The problem at this site is how to hold a surface that is greasy in the middle and charged at the rim. The target is the C2 domain of human synaptotagmin-15B, and the binder is a nanobody. The ground between them is a target strand rich in leucine and valine, with a glycine and a proline in it. Its side chains offer nonpolar surface, and its backbone can pair with a neighbouring chain. Around it lie lysines and a glutamate, which reward a binder charge of the right sign and penalize the wrong one. A binder must therefore cover nonpolar surface, satisfy backbone polarity and place its few charges with care. The structures discussed here are models, and every stated effect on binding comes from a computed interface score, not from an experiment.

Target sequence: CLGRLWFSVEYEQEAERLLVGLIKAQHLQAPSETCSPLVKLYLLPDERRFLQSKTKRKTSNPQFDEHFIFQVSSKTITQRVLKFSVYHVDRQRKHQLLGQVLFPLKNETLVGDCRRVI
Starting nanobody sequence: QVQLQESGGGLVQAGGSLRLSCTTSGLDVDKYIISWFRQAPGEEREFVGAIVPLVNVTDYADSVKGRFTISRDNAKNTFYLQMNSLKTEDTAVYYCAATRVGGMIYGGSGYYWGQGTQVTVSS

Here is the predicted structure of the unmutated complex.
């Protein structure tokens, strides 16, 4: 395992909102320099819309502590996959993909406050 | 014992199509993400696309979006990579891989890898 990502998910049934907490990552590796990570969050199958974290400068173990909201119907939530795309931002501000996490929402406890460590 | 076996590689002219197969055994595919990667000589292994069998959701690298499609045989643990509008840049050894849902796909190790199948696209 070359990296770990800590996040939480909670689905607010009445508001039909998926709340995602992006907590931290560990042991990220950039090919040639100290890592400056950011994370893009997608709710697949939608490949176009994403939410983006702040870039954490020069750390392989970023502490993000950011929260994100996706509007998603209770009828379709179990068909969706939460994707985290983890990038290194180089000196030219180009995004180099370091890794991805695909987390299907089917069969997860999404009622109330829940927290998932990977 | 977990095994993945690719097949269907070969030589094809640019603009042509090819379908690769990945047959899996020894794993519960609904707990895994099935991915395709490729590697050209002297280059790092590159993510091509993935399917989450549990919910039948796919994801693709930008370089292949609109040209490649991943699908599953509903009755079997066989996964396909349909490659259309092939370019010489698509020449590579193609691998299928399985990693647990929630695991890091790109930049980390896959849990299990196939042996690869060569795809050569001629001009």
């Amino acid at each position: 395992c070359l990296g770990r990502l800590w996040f939480s998910v909670e689905y607010e049934q009445e508001a039909e909102r998926l709340l995602v907490g992006l907590i931290k990552a560990q042991h990220l590796q950039a090919p040639s320099e100290t890592c400056s990570p950011l994370v893009k969050l997608y709710l697949l199958p939608d490949e176009r819309r994403f939410l983006q974290s702040k870039t954490k400068r020069k750390t392989s173990n970023p502490q993000f502590d950011e929260h994100f909201i996706f509007q998603v119907s209770s009828k379709t939530i179990t068909q969706r996959v939460l994707k985290f795309s983890v990038y290194h931002v180089d000196r030219q501000r180009k995004h180099q993909l370091l890794g991805q996490v695909l987390f299907p929402l089917k069969n997860e406890t999404l009622v109330g406050d829940c927290r998932r460590v990977i | 014992q977990v095994q993945l076996q690719e097949s269907g590689g070969g030589l094809v002219q640019a603009g042509g199509s090819l379908r690769l197969s990945c047959t899996t055994s020894g794993l519960d595919v609904d707990k895994y993400i099935i991915s395709w990667f490729r590697q050209a000589p002297g280059e790092e292994r590159e993510f091509v696309g993935a399917i989450v069998p549990l919910v039948n959701v796919t994801d693709y690298a930008d370089s292949v979006k609109g040209r490649f499609t991943i699908s599953r045989d509903n009755a079997k643990n066989t996964f396909y990579l349909q490659m259309n509008s092939l370019k010489t840049e698509d020449t590579a050894v193609y691998y299928c891989a399985a990693t647990r849902v929630g695991g890091m796909i790109y930049g980390g190790s896959g849990y299990y890898w196939g042996q690869g199948t060569q795809v050569t696209v001629s001009s």

Both chains are numbered sequentially, so the nanobody numbers follow no antibody scheme. In the starting model, the third binding loop (CDR3) lies along the target strand. Binder Gly102 pairs backbone to backbone with target Leu102, and binder Ile105 does the same with target Gln100 while its side chain rests on Leu102. Binder Met104 lies over target Gly3, Gly99 and Gln100. From CDR1, Ile33 also covers Leu102. In CDR2, Val52, Leu54, Val55 and Val57 cover nonpolar surface and the carbon chain of target Lys106. At the rim, binder Asp59 forms a salt bridge with target Lys83, though target Glu47 is also near, and framework Lys65 forms one with Glu47.

The first step makes two changes in CDR3, V101Y + Y106F. Val101 sits against target Pro104, and Tyr106 lies on target Leu98 and Gly99. Predicted affinity is essentially unchanged, and the starting design remains the running best. Tyr101 stays on Pro104 and gains a hydrogen bond from its backbone to target Arg116, while Phe106 keeps its old contacts and adds Leu97. Met104 loses Gly99 and Ile105 loses Leu102, so gains and losses may roughly cancel.

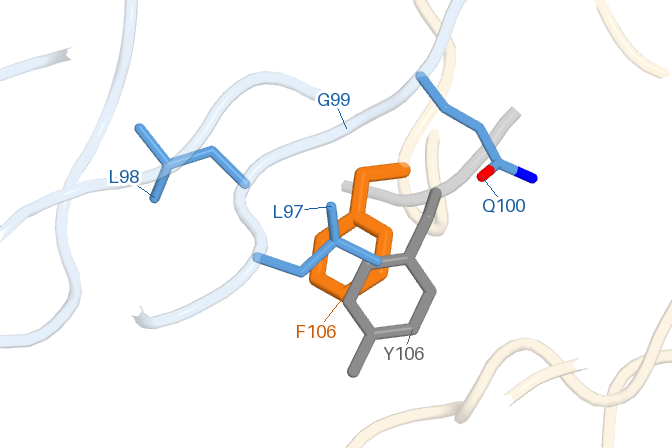
Close-up of Y106F, with the old side chain in gray, the new one in orange and target residues Leu97, Leu98, Gly99 and Gln100 in blue. Here and below, any dashes link polar atoms that lie close in one sampled model; the text follows the consensus of the predictions, so the two can differ.

The next step pairs a CDR2 change with one in CDR3, L54Y + I105Y. Leu54 touches target Pro104 and Lys106; Ile105 has its backbone pairing with Gln100 and its side chain on Leu102. Together the changes are expected to reduce affinity greatly, and they are dropped. Tyr54 now touches Lys106 and Asn107 and hydrogen-bonds to Asn107, but Tyr105 holds nothing on the target for long. Val55 also loses Lys106, and Met104 loses Gly3. A likely reason is that the larger, more polar tyrosine suits the place of Ile105 poorly, though the pair cannot be separated.

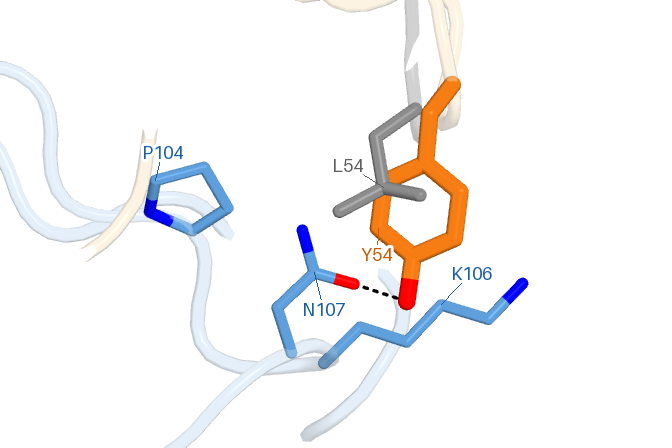
Close-up of L54Y, with target residues Pro104, Lys106 and Asn107.

K31R + V101P comes next, in CDR1 and CDR3. Lys31 has no lasting contact with the target, and Val101 again sits against Pro104. This pair is expected to enhance affinity, and it becomes the running best. Arg31 keeps the positive charge and still touches nothing, while Pro101 remains on Pro104. Leu54 loses its own contact with Pro104. The contacts do not explain the gain; they show only that a compact, nonpolar residue at 101 still suits Pro104.

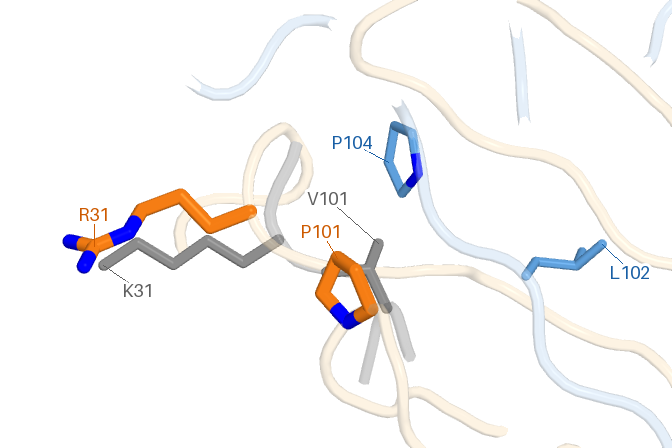
Close-up of V101P and K31R, with target residues Leu102 and Pro104.

Two neighbouring parts of CDR3 change in G102I + I105Q. These are the two residues whose backbones pair with the target strand, Gly102 with Leu102 and Ile105 with Gln100; the Ile105 side chain also covers both Gln100 and Leu102. Predicted affinity falls steeply, so the running best stands. Both pairings vanish. Ile102 only grazes target Glu108, Gln105 only grazes Gly3 and Arg4, and Met104 loses Gly99 and Gln100. The bulk added at Gly102 may leave too little room for the strand, but the polar residue at 105 could contribute as well.

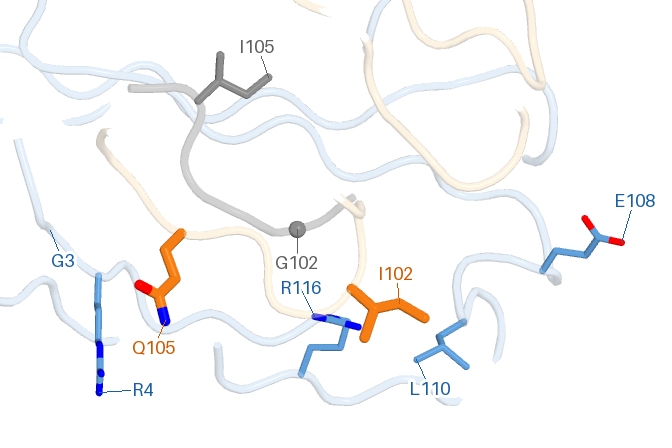
Close-up of G102I and I105Q, with the old binder laid onto the new pose and target residues Gly3, Arg4, Glu108, Leu110 and Arg116.

A smaller enlargement at the same glycine appears in G102A + Y106S. Gly102 pairs with the backbone of Leu102, and Tyr106 covers Leu98 and Gly99. The double change ranks far worse than the running best and is not kept. The binder shifts on the target, and the Gly102 pairing is lost. Ala102 has only slight contact with Val101, Leu102 and Phe103, and Ser106 with Leu2, Gly99 and Gln100. Met104 loses Gly99 and Gln100, and Ile105 loses its packing on Gln100. Even one added methyl group may crowd the backbone here, but this step alone cannot say which change does the harm.

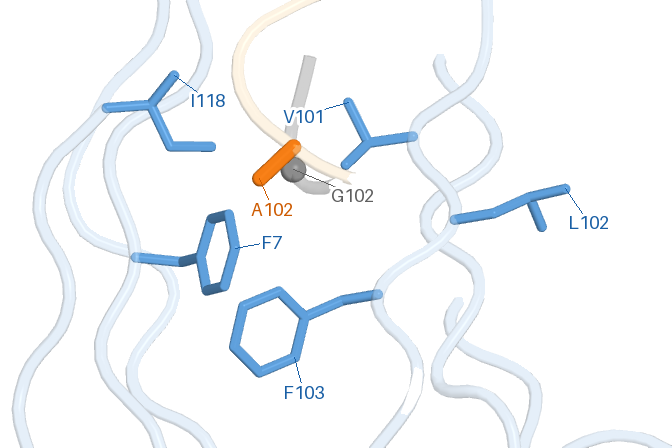
Close-up of G102A, with target residues Phe7, Val101, Leu102, Phe103 and Ile118.

G110M lies further along CDR3, where Gly110 makes no lasting contact with the target. The change is expected to hurt, and the running best is unaltered. Met110 does not reach the target either, so the contacts give no reason for the loss.

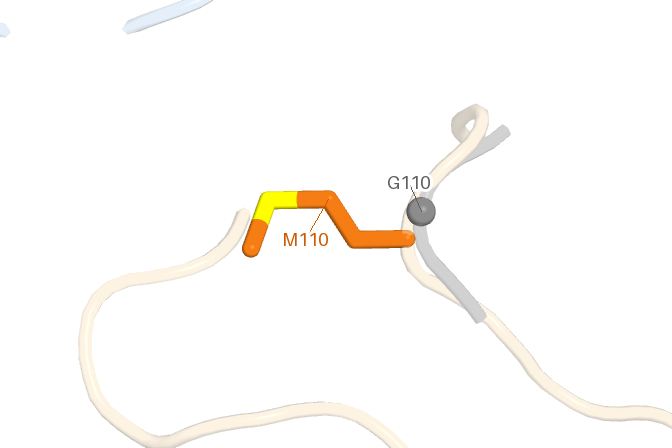
Close-up of G110M, with no target residue near enough to be drawn.

In CDR1, I33M replaces a branched nonpolar side chain with a longer, more flexible one. Ile33 rests on target Leu102. Predicted affinity is far lower, and the change is rejected. The model no longer places the binder reliably, so there are no new contacts to read. Since methionine is also nonpolar, the difference may lie in shape rather than polarity.

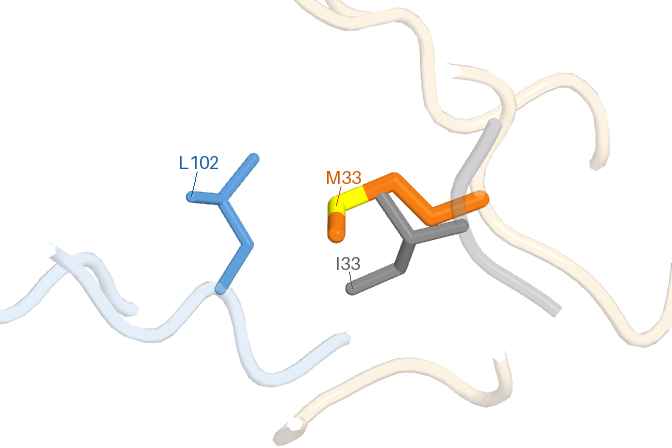
Close-up of I33M, with target residue Leu102.

G102L changes the pairing glycine on its own. Gly102 offers the target no side chain, only its backbone bond to Leu102. The change is expected to reduce affinity severely, and Gly102 is retained. Leu102 of the binder now covers target Arg116 and Ile118, but the backbone bond is gone, Met104 has lost Gly99 and Gln100, and Ile105 has lost Leu102. New nonpolar contact apparently does not repay the disruption caused by the larger side chain.

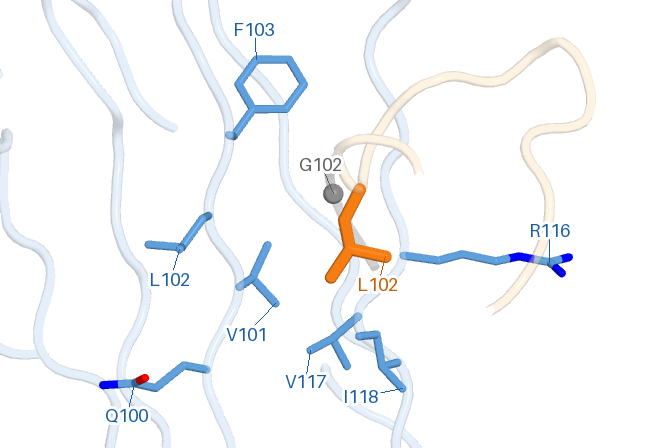
Close-up of G102L, with target residues Gln100, Val101, Leu102, Phe103, Arg116, Val117 and Ile118.

Y106S now stands alone. Tyr106 lies over target Leu98 and Gly99 with its aromatic ring. Predicted affinity rises, and Ser106 enters the running best. The serine only skims the same two residues, so the contacts do not account for the gain; perhaps the ring's bulk is not needed here. The result also clarifies the earlier pair with G102A, made on the same background: the harm there depends on G102A, not on Y106S alone.

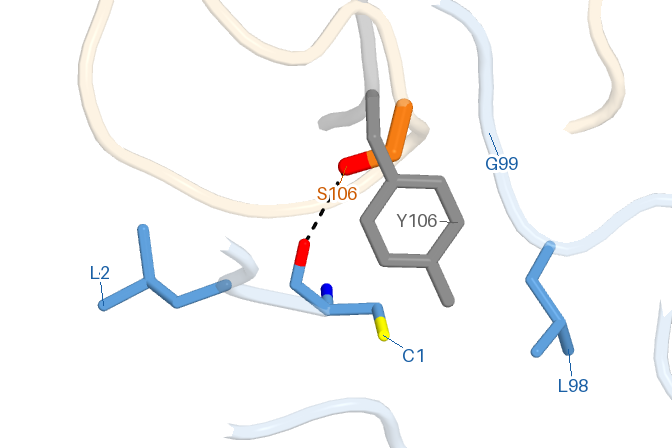
Close-up of Y106S, with target residues Cys1, Leu2, Leu98 and Gly99.

Two CDR2 positions change in A50P + V57T. Ala50 has slight contact with target Leu102, and Val57 covers Leu44 and Val81. The pair ranks far worse and is set aside. No dependable placement of the binder emerges, so contacts cannot be compared. Threonine is close to valine in size but more polar, which may suit Leu44 and Val81 less well; the proline could equally be at fault.

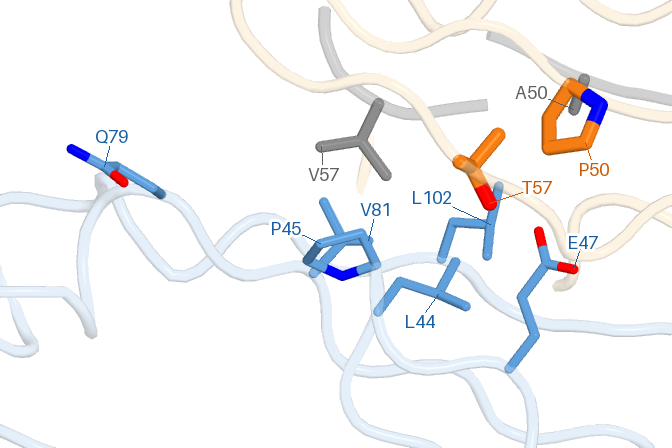
Close-up of V57T and A50P, with the variant laid onto the earlier design's pose and target residues Leu44, Pro45, Glu47, Gln79, Val81 and Leu102.

G102L + G108R changes two CDR3 glycines. Gly102 holds its backbone bond to Leu102, while Gly108 just reaches target Cys1. Together they are expected to hurt badly, and neither is carried forward. Again the model finds no trustworthy pose. G102L alone already has a large predicted cost, so this step says nothing certain about arginine at 108.

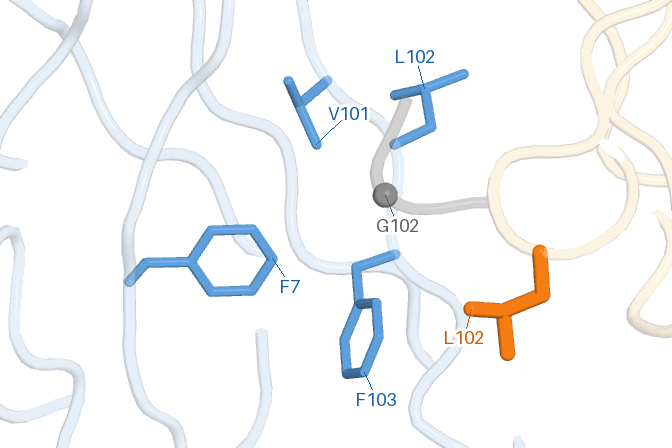
Close-up of G102L, with the variant laid onto the earlier design's pose and target residues Phe7, Val101, Leu102 and Phe103.

V55E puts a negative charge into CDR2, where Val55 rests on the carbon chain of target Lys106. Predicted affinity drops sharply, and Val55 stays. Glu55 does not keep the contact with Lys106, despite the opposite charges; it lies instead against Val81 and Pro104. A charged side chain on nonpolar neighbours is a poor match, which probably explains the loss.

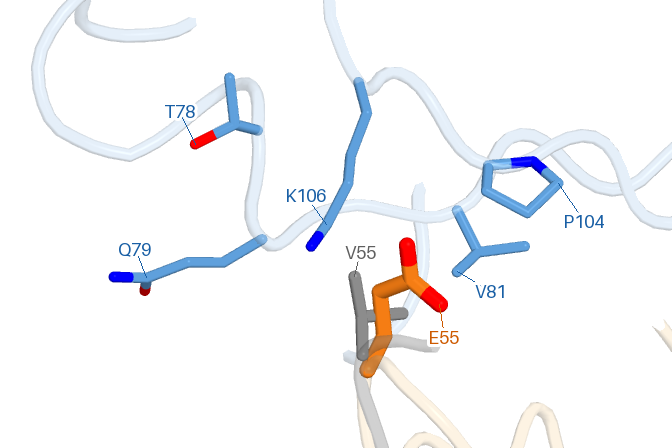
Close-up of V55E, with target residues Thr78, Gln79, Val81, Pro104 and Lys106.

P101L + S106D returns to two CDR3 positions already altered in the running best. Pro101 sits on target Pro104, and Ser106 skims Leu98 and Gly99. This combination ranks far worse, and the running best keeps proline and serine. Leu101 still covers Pro104, but Asp106 has no lasting contact. The binder shifts, Gly102 loses its bond to Leu102, and Met104 loses Gly99 and Gln100. A negative charge beside nonpolar Leu98 may be unfavourable, though leucine's share is unknown.

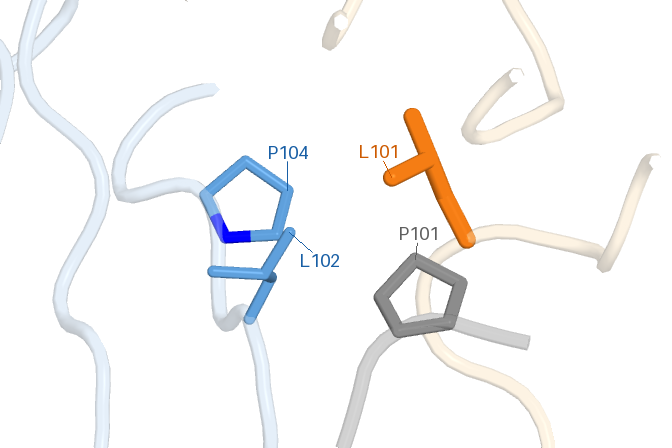
Close-up of P101L, with target residues Leu102 and Pro104.

I105Q + G108F combines a polar replacement with an aromatic one. Ile105 pairs with the backbone of Gln100 and covers Gln100 and Leu102; Gly108 has slight contact with Cys1. The pair is expected to reduce affinity greatly and is discarded. Yet Gln105 keeps every listed contact of Ile105, Phe108 still only brushes Cys1, and binder Asp59 even gains a hydrogen bond to Gln100. The contacts therefore do not explain the fall. Polar glutamine against nonpolar Leu102 is one possible cause.

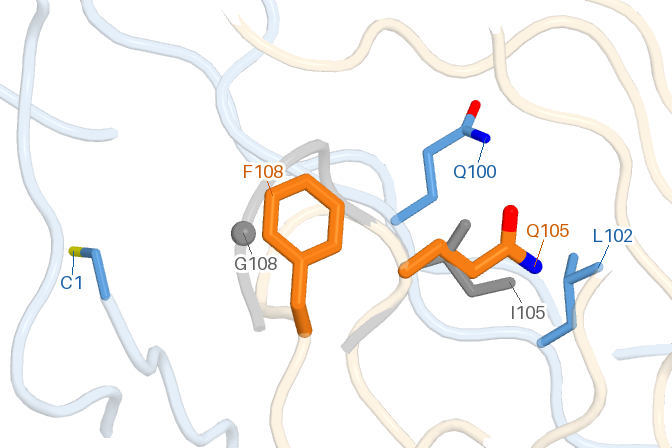
Close-up of I105Q and G108F, with target residues Cys1, Gln100 and Leu102.

T99I + Y111D alters two CDR3 residues, neither of which has a lasting contact with the target. Predicted affinity stays about level, and the running best is kept. Ile99 and Asp111 remain clear of the target too, which fits the absence of a clear effect.

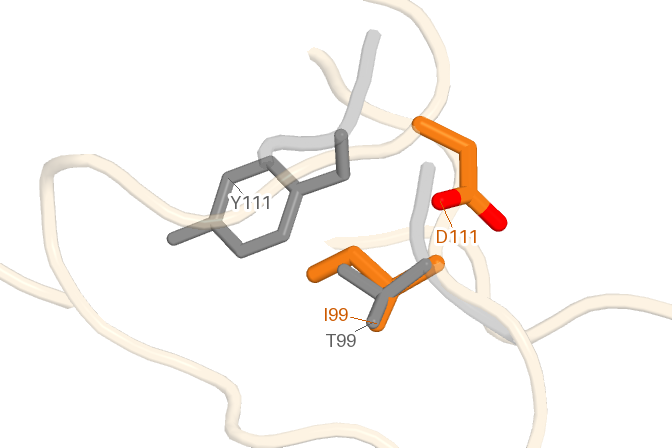
Close-up of Y111D and T99I, with no target residue near enough to be drawn.

M104F + Y111D joins a change at the centre of CDR3 to one away from the interface. Met104 covers target Gly3, Gly99, Gln100 and Val101, while Tyr111 touches nothing lasting. The pair is expected to help, and it replaces the running best. Phe104 gives up Gln100 and Val101 but keeps Gly3 and Gly99 and adds Leu28, Val86 and Leu98. Its aromatic ring probably suits this more nonpolar set of neighbours. Asp111 still touches nothing, so M104F is the likelier source of the gain, though it is not isolated.

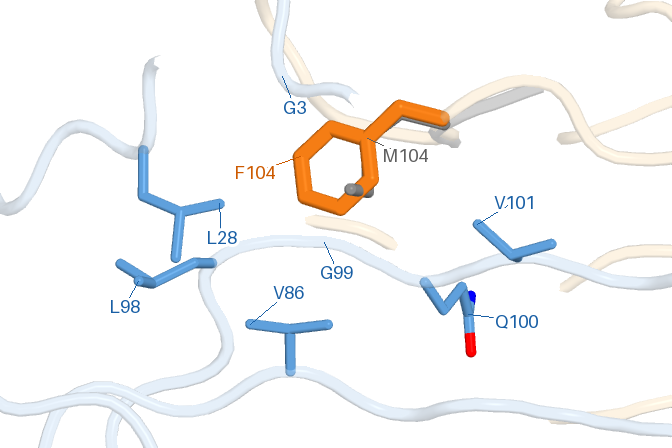
Close-up of M104F, with target residues Gly3, Leu28, Val86, Leu98, Gly99, Gln100 and Val101.

This design is the overall best, with K31R, V101P, M104F, Y106S and Y111D relative to the start, and its predicted affinity is far higher than that of the starting nanobody.

Best design sequence: QVQLQESGGGLVQAGGSLRLSCTTSGLDVDRYIISWFRQAPGEEREFVGAIVPLVNVTDYADSVKGRFTISRDNAKNTFYLQMNSLKTEDTAVYYCAATRPGGFISGGSGDYWGQGTQVTVSS

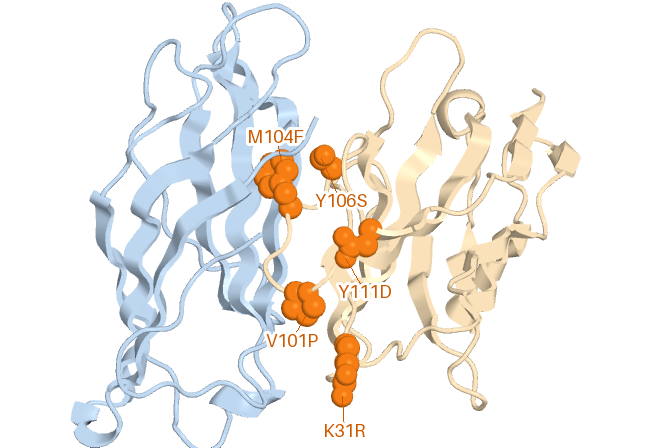
The whole final complex, with the target in pale blue, the binder in pale orange and the side chains that differ from the start as orange spheres.

What the predictions favor is a CDR3 that keeps its backbone on the target strand and its nonpolar side chains over the greasy centre. Binder position 102 calls for glycine: leucine alone costs much, and alanine and isoleucine fail in pairs. Position 105 appears to want isoleucine, which pairs with Gln100 and covers Leu102; tyrosine and glutamine both accompany large losses, but always beside a second change. At 104, a large aromatic side chain looks better than methionine, reaching Leu28, Val86 and Leu98. At 106, small serine ranks above tyrosine, and the one pair containing aspartate does badly. Position 101 tolerates nonpolar contact with Pro104, and proline belongs to a favoured pair, but leucine's failure beside S106D shows that this contact is not enough.

Outside CDR3, the predictions favor isoleucine at 33 over methionine, and an uncharged, nonpolar residue at 55 despite the nearby lysine. Val57 covers Leu44 and Val81 and is best left in place, although its replacement was modelled only together with A50P. Asp59 and Lys65 supply the salt bridges to Lys83 and Glu47; no step changes them, so their worth is inferred from the contacts alone. The main things to avoid are bulk at Gly102, negative charge over nonpolar surface, and the assumption that a residue far from the target is free to change: G110M touches nothing and is still expected to hurt.